Variants of a minibinder against mitochondrial 2-methoxy-6-polyprenyl-1,4-benzoquinol methylase

The target was mitochondrial 2-methoxy-6-polyprenyl-1,4-benzoquinol methylase.

Target sequence: MKNKGGKEMSNRIKKRHSRSDPHMSNFAFRIISLMHDNSLLPYFRNPQRLLKAAGLKPGQKVLEVGCGPGFFTIPAAKIVGEEGFVYAVDVHPLAIERVKEKIEKEGIKNIKPILANASDTGLPDRSIDLAFLFGLQYVAGGLGNVIAEIQRTLKDGGVLSFEKTRGSAKKLIAEVERGVFIYSGRHARIFLFTKEK

Starting binder sequence: SEIRKEILRTLILVSDFFLDVHDSMADEKVSDDFVNVDYDDDDPSSYKPSDGDKSTISGKIVTILDKMIIELIKFKKSFKEQLAQ

Predicted complex (target, then binder):
């Protein structure tokens, strides 16, 4: 009963979101995952450099919103190191499966993949040093809720790092600053925001 | 049809992937303060071509890459318009 009831409720929630929001199909995810798992890609899109520009440092607890197949997840775990931790959130079951495969293959112990909407991570208040949103293709109707959840989970003075992938920089800054975040700088396409208090 | 819509959505995602790769490569070749990543991918005319000496071999390569990115933004816009039909 509880497992079947819980699965049924989860399916209804996913079905409602699917009807109202564009999202990546399993087919499209497999194509994108194959493209990201290319061993040459880091030489053209260097995840270590981008994550350091985002402000990742050894010892941090970080939240990754929309981890996908884990292109940034594994490098993030290596940057924060054994004293740090990565919470990798995605709504797509195939994304979480792929990240789990990479964790197992690499023997990594400081990543927790979370199958969830990033608007409800389940993380404790003020537990995260930095949250990053890289390579996101979609947040239509959900960005405000995701920003609010990031705000809740971030420590005072914590950082939100956003890689611009859509629209203009002006629109991005305006959207994030609706909350308590203050735009605090940029490194090329990486926009940094600080949680005020 | 649903197959047509699925193909268009996938082409949009692939376009976004290549734009991300290009933008990352541009970051590595210029200082953080001067990289053109402020363009609006819904508006091809918002993409500003790179500054620099267009007469050198490297300048000619950058010019070709700028033209390719403008076309990719146009293709992405076309895919989105077709998907809306």

All structures and outcomes here came from computer predictions, and none was measured in an experiment.

The first step, V37->L, was expected to make little difference. In the binder's loop, valine had hydrogen-bonded through its backbone to target K164, whereas the longer leucine leaned against target R189. One contact may have offset the other, and the starting design remained the current lead.

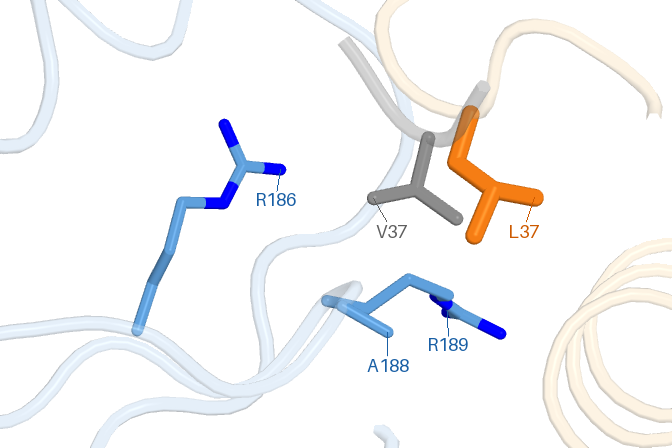
V37->L near target R186, A188 and R189, with the old side chain in gray, the new one in orange and target residues in blue. Dashes in these pictures mark polar contacts in a single prediction; a bond that most other predictions lack is treated as absent in the text.

Step 2 paired D32->N + D40->Q and was expected to help. D32 had lacked a lasting partner, but N32 formed hydrogen bonds with target R186 and A188. Q40 stayed against target G167 while giving up aspartate's salt bridge to target K171. Nearby, binder N36 and V37 gained contacts with target R189 and F191, although the first helix lost some packing. The less acidic loop may have settled better against the target. Both swaps entered the current lead.

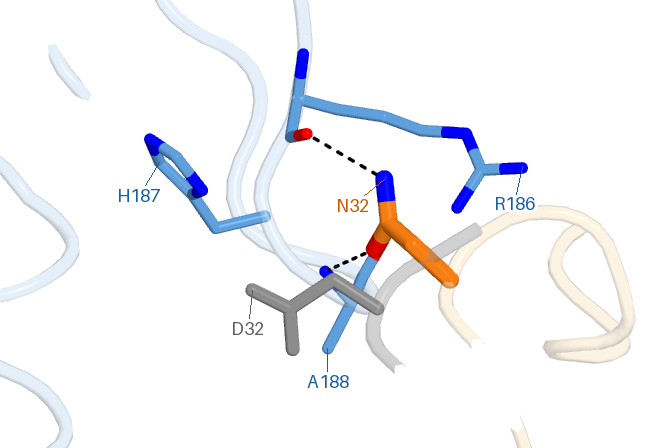
D32->N beside target R186, H187 and A188.

Next came N32->E + D38->S, which was expected to hurt. Glutamate lost the hydrogen bonds to target R186 and A188, while serine lost aspartate's bond to the backbone of target A169 and only grazed target G167. Binder V37 also let go of target K164. The loop appeared to loosen, though either swap could have been responsible, and neither was kept.

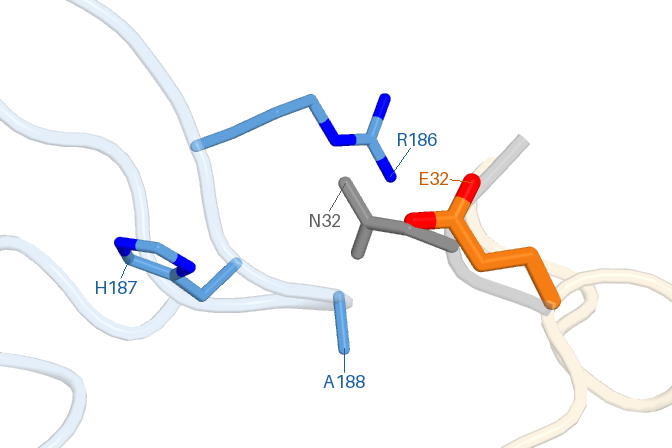
N32->E beside target R186, H187 and A188.

In step 4, L19->E + S24->M was expected to hurt badly. On the binder's first helix, L19 had rested against target R166, and S24 had hydrogen-bonded to target R45. The variant could not be placed reliably, so its contacts were unknown. Losing leucine's packing along the arginine, or crowding a small polar site with methionine, might explain the result. The current lead stood.

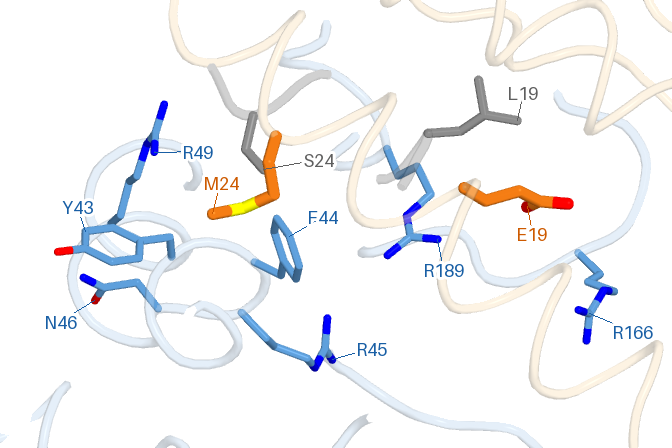
L19->E + S24->M with nearby target residues including F44, R45, R166 and R189.

The triple swap T10->Y + F18->V + D27->Q was expected to hurt severely. T10 had nestled among target F27, A28 and I31, F18 had touched target M35, and binder D27 had formed a salt bridge with target R189. No dependable model of the new complex emerged. Tyrosine might have been too bulky, valine too short or the lost charge important, but these possibilities could not be separated. All three swaps were dropped.

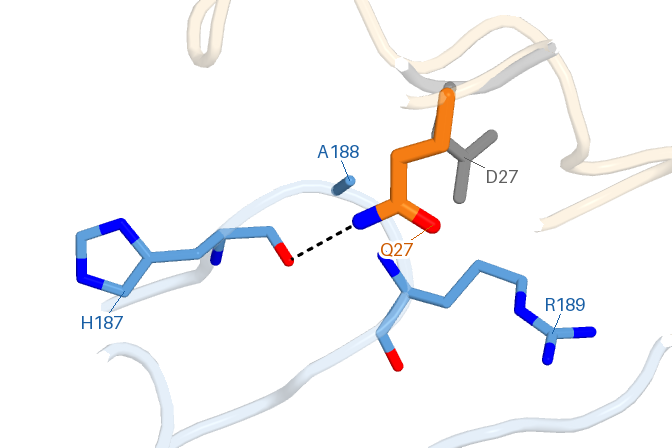
D27->Q near target H187, A188 and R189.

Step 6 tried D20->N alone, and it was expected to hurt greatly. A salt bridge to target R166 became a hydrogen bond. Farther away, binder N32 lost its bonds to target R186, and binder V35 came off target A188. The cost may have reflected this disturbance of the loop more than the missing charge itself. D20 stayed.

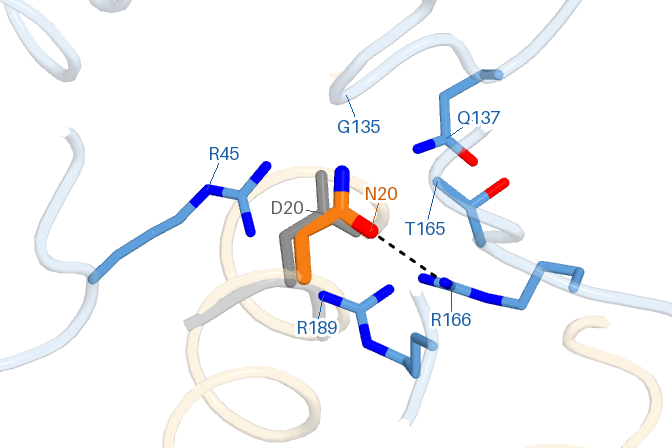
D20->N among target R45, Q137, T165, R166 and R189.

S50->I, the seventh step, was expected to help. Neither serine nor isoleucine made a persistent contact with the target from this loop position, so the contacts did not explain the gain. An effect on the binder's own shape was possible. I50 joined the current lead.

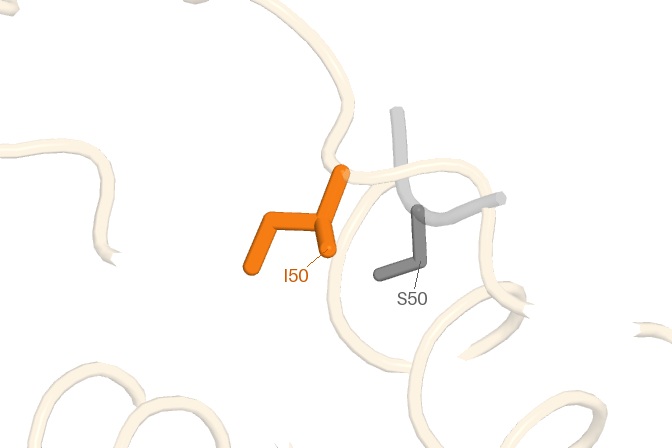
S50->I, with no target residue close enough to be drawn.

Step 8 combined S24->D + G52->V, a pair expected to help. Aspartate replaced serine's hydrogen bond to target R45 with a salt bridge, though it also approached the negative charge of target E163. Binder D20 gained packing against target R45, and binder N32 added a hydrogen bond to target R186. Position 52 had no stable target contact before or after, but replacing glycine could have stiffened the loop. Both swaps were carried forward, their separate effects unresolved.

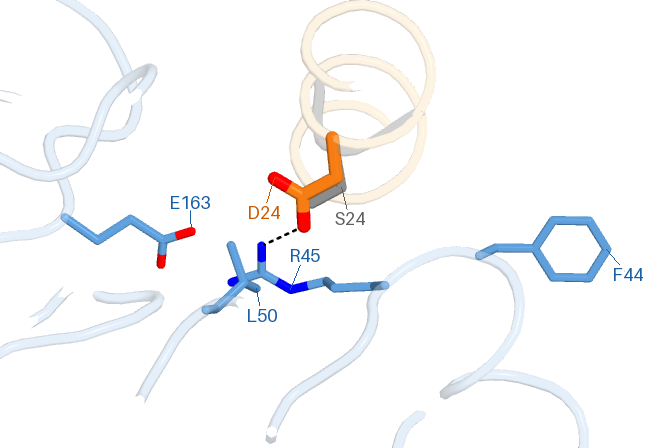
S24->D near target F44, R45, L50 and E163.

For D24->S + N32->D + V37->L, the expected effect was roughly neutral. Serine returned to a hydrogen bond with target R45, D32 retained bonds to target R186 and A188, and leucine preserved valine's contacts with target K164, R186, R189 and F191. A little packing was lost elsewhere, but each replacement seemed to do much the same job. The current lead was unchanged.

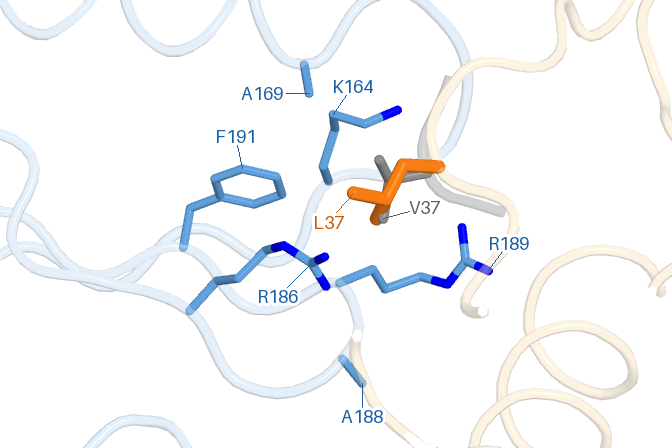
V37->L beside target K164, R186, R189 and F191.

Step 10, V37->I + Y39->D + Q40->D, was expected to hurt substantially. V37 had packed against target R186, R189 and F191, Y39 against target R166, and Q40 against target G167. The variant's placement was too uncertain to read new contacts. Removing an aromatic ring and adding charge to an already acidic loop may have unsettled it, although isoleucine could also have contributed. The swaps were discarded.

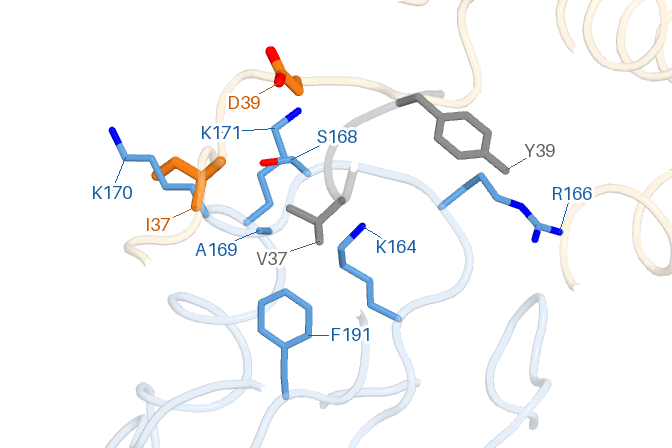
V37->I + Y39->D laid onto the earlier design's pose, near target K164, R166, K171 and F191.

With V35->M + D38->I, step 11 was expected to hurt a great deal. V35 had sat against target A188, and D38 had hydrogen-bonded to the backbone of target A169. Isoleucine's side chain could not supply that bond, and methionine may have been too long for valine's place. With no trustworthy arrangement predicted, these remained guesses. Neither swap was retained.

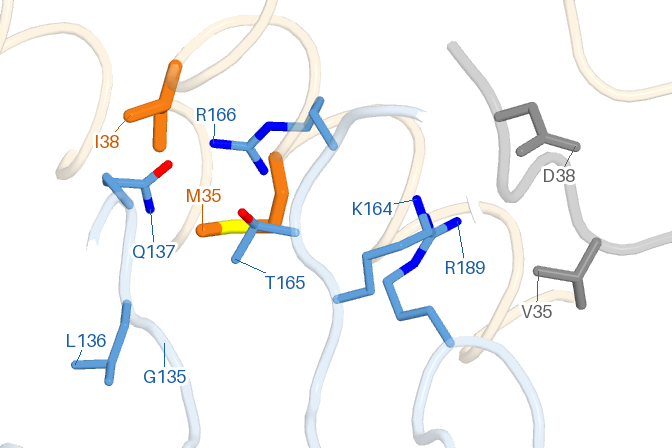
V35->M + D38->I laid onto the earlier design's pose, with target Q137, K164, R166 and R189.

The next combination, D24->S + N32->D + N36->D, was expected to hurt sharply. Serine still bonded to target R45, but D32 lost its hold on the target. D36 formed a salt bridge with target R186 in place of asparagine's backbone bond to target R189. Meanwhile, binder D16 and D20 lost their salt bridges to target R166, as did binder D23 to target R189. The new pairing may have drawn the binder out of position, and the variant was set aside.

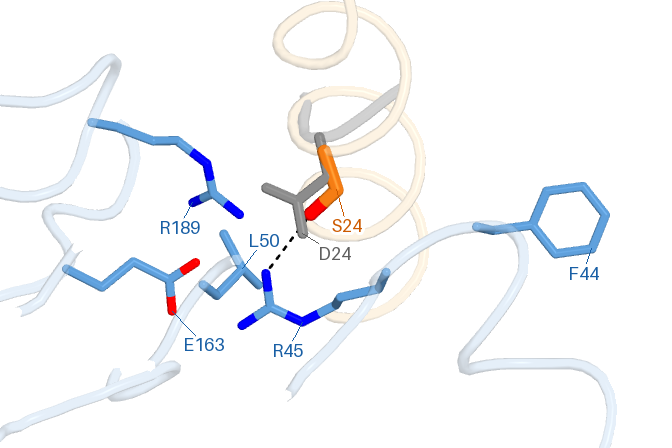
D24->S near target F44, R45, E163 and R189.

Step 13 made the swaps D24->S + N32->D and was expected to change little. Serine traded the salt bridge for a hydrogen bond to target R45, and D32 stayed bonded to target R186 and A188. Only N36->D separated this variant from the previous one, implicating that swap in the large loss. The current lead held.

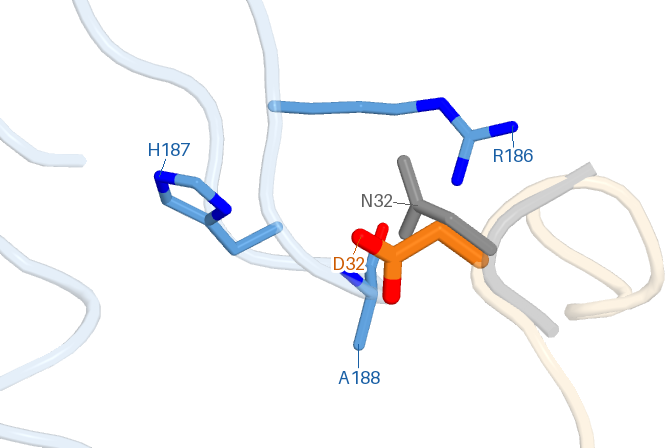
N32->D beside target R186, H187 and A188.

On its own in step 14, N32->D was expected neither to help nor to hurt. Aspartate lost some of asparagine's bonding to target R186, but kept its own backbone bond there, still bonded to target A188 and touched target H187. This tolerance hinted that D40->Q had mattered in step 2, though in a different background. N32 remained.

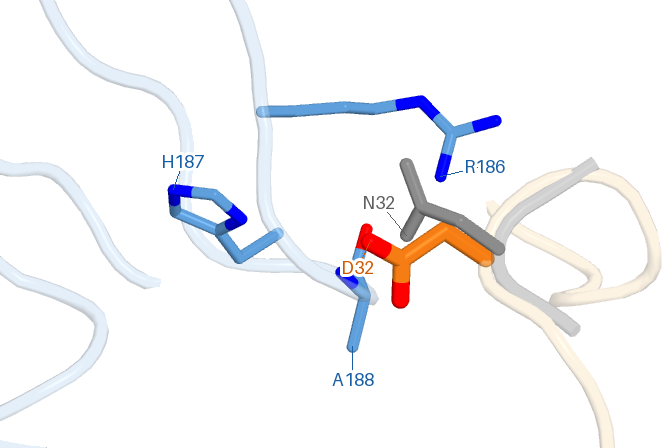
N32->D with target R186, H187 and A188 around it.

Step 15 brought together D24->S + F34->Q + V37->L and was expected to help. Serine again hydrogen-bonded to target R45, leucine kept valine's partners, and neither residue at position 34 engaged the target steadily. Some packing elsewhere disappeared, so the contacts offered no clear reason for the gain. The other two swaps had appeared in neutral variants, which suggested, without proving, a benefit from the more polar residue at 34. This variant became the current lead.

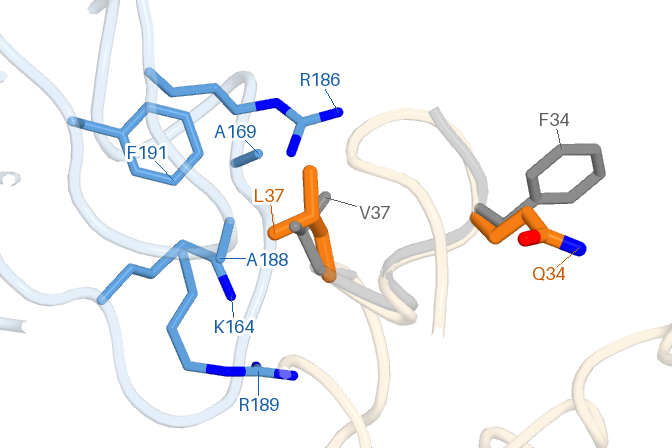
F34->Q + V37->L, shown with target K164, R186, R189 and F191.

In step 16, D20->S was expected to have little effect and was not adopted. Aspartate had hydrogen-bonded to target Q137 and formed a salt bridge with target R166, whereas serine merely brushed target R45. The charge therefore seemed dispensable here, and its loss alone was unlikely to explain the result with asparagine.

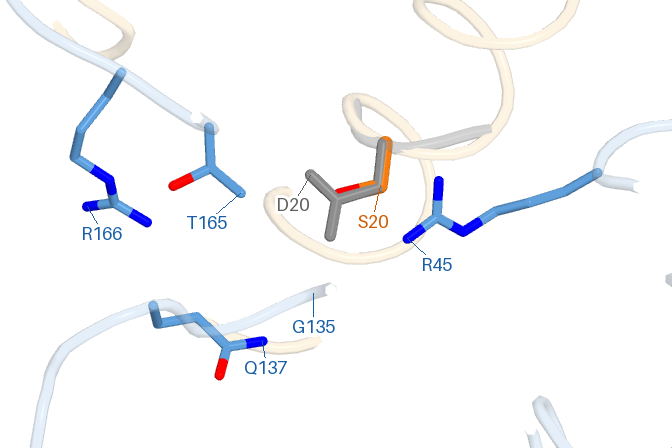
D20->S among target R45, Q137, T165 and R166.

The best design came from step 15 and was predicted to be far better than the start. It carried D32->N + F34->Q + V37->L + D40->Q + S50->I + G52->V.

Final binder sequence: SEIRKEILRTLILVSDFFLDVHDSMADEKVSNDQVNLDYQDDDPSSYKPIDVDKSTISGKIVTILDKMIIELIKFKKSFKEQLAQ

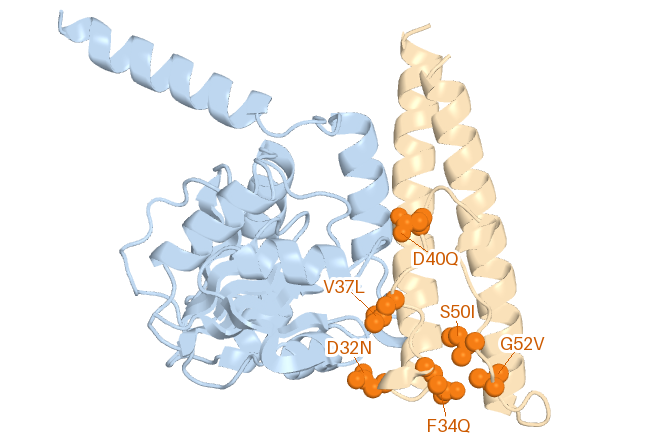
The whole final complex, with the target in pale blue, the binder in pale orange and side chains that differ from the start as orange spheres.

Overall, the predictions favored a first helix with a largely nonpolar patch followed by an acidic one. In the confidently modelled final complex, binder T10, L13, V14, F17 and F18 covered the target surface around F27, I32, M35 and L41, while binder M25 met target F44. Binder D16, D20, D23, D27 and E28 paired with the target arginines R166, R189 and R49, and binder L19 lay against target R166. Few of these positions were tested singly. Positions 20 and 24 each accepted serine or aspartate.

In the binder's loop, the predictions favored asparagine or aspartate at 32, N36, and valine or leucine at 37, with V35, D38 and Y39 preserved along target residues 164 to 169 and 186 to 191. Isoleucine at 50 was expected to help, while Q34, Q40 and V52 belonged to favorable combinations. The clearest swaps to avoid were D20->N and N36->D. Combinations that enlarged positions 10, 24 or 35, or replaced D38 or Y39, were also disfavored. Despite the target's many arginines, extra negative charge was no dependable route to better predicted binding.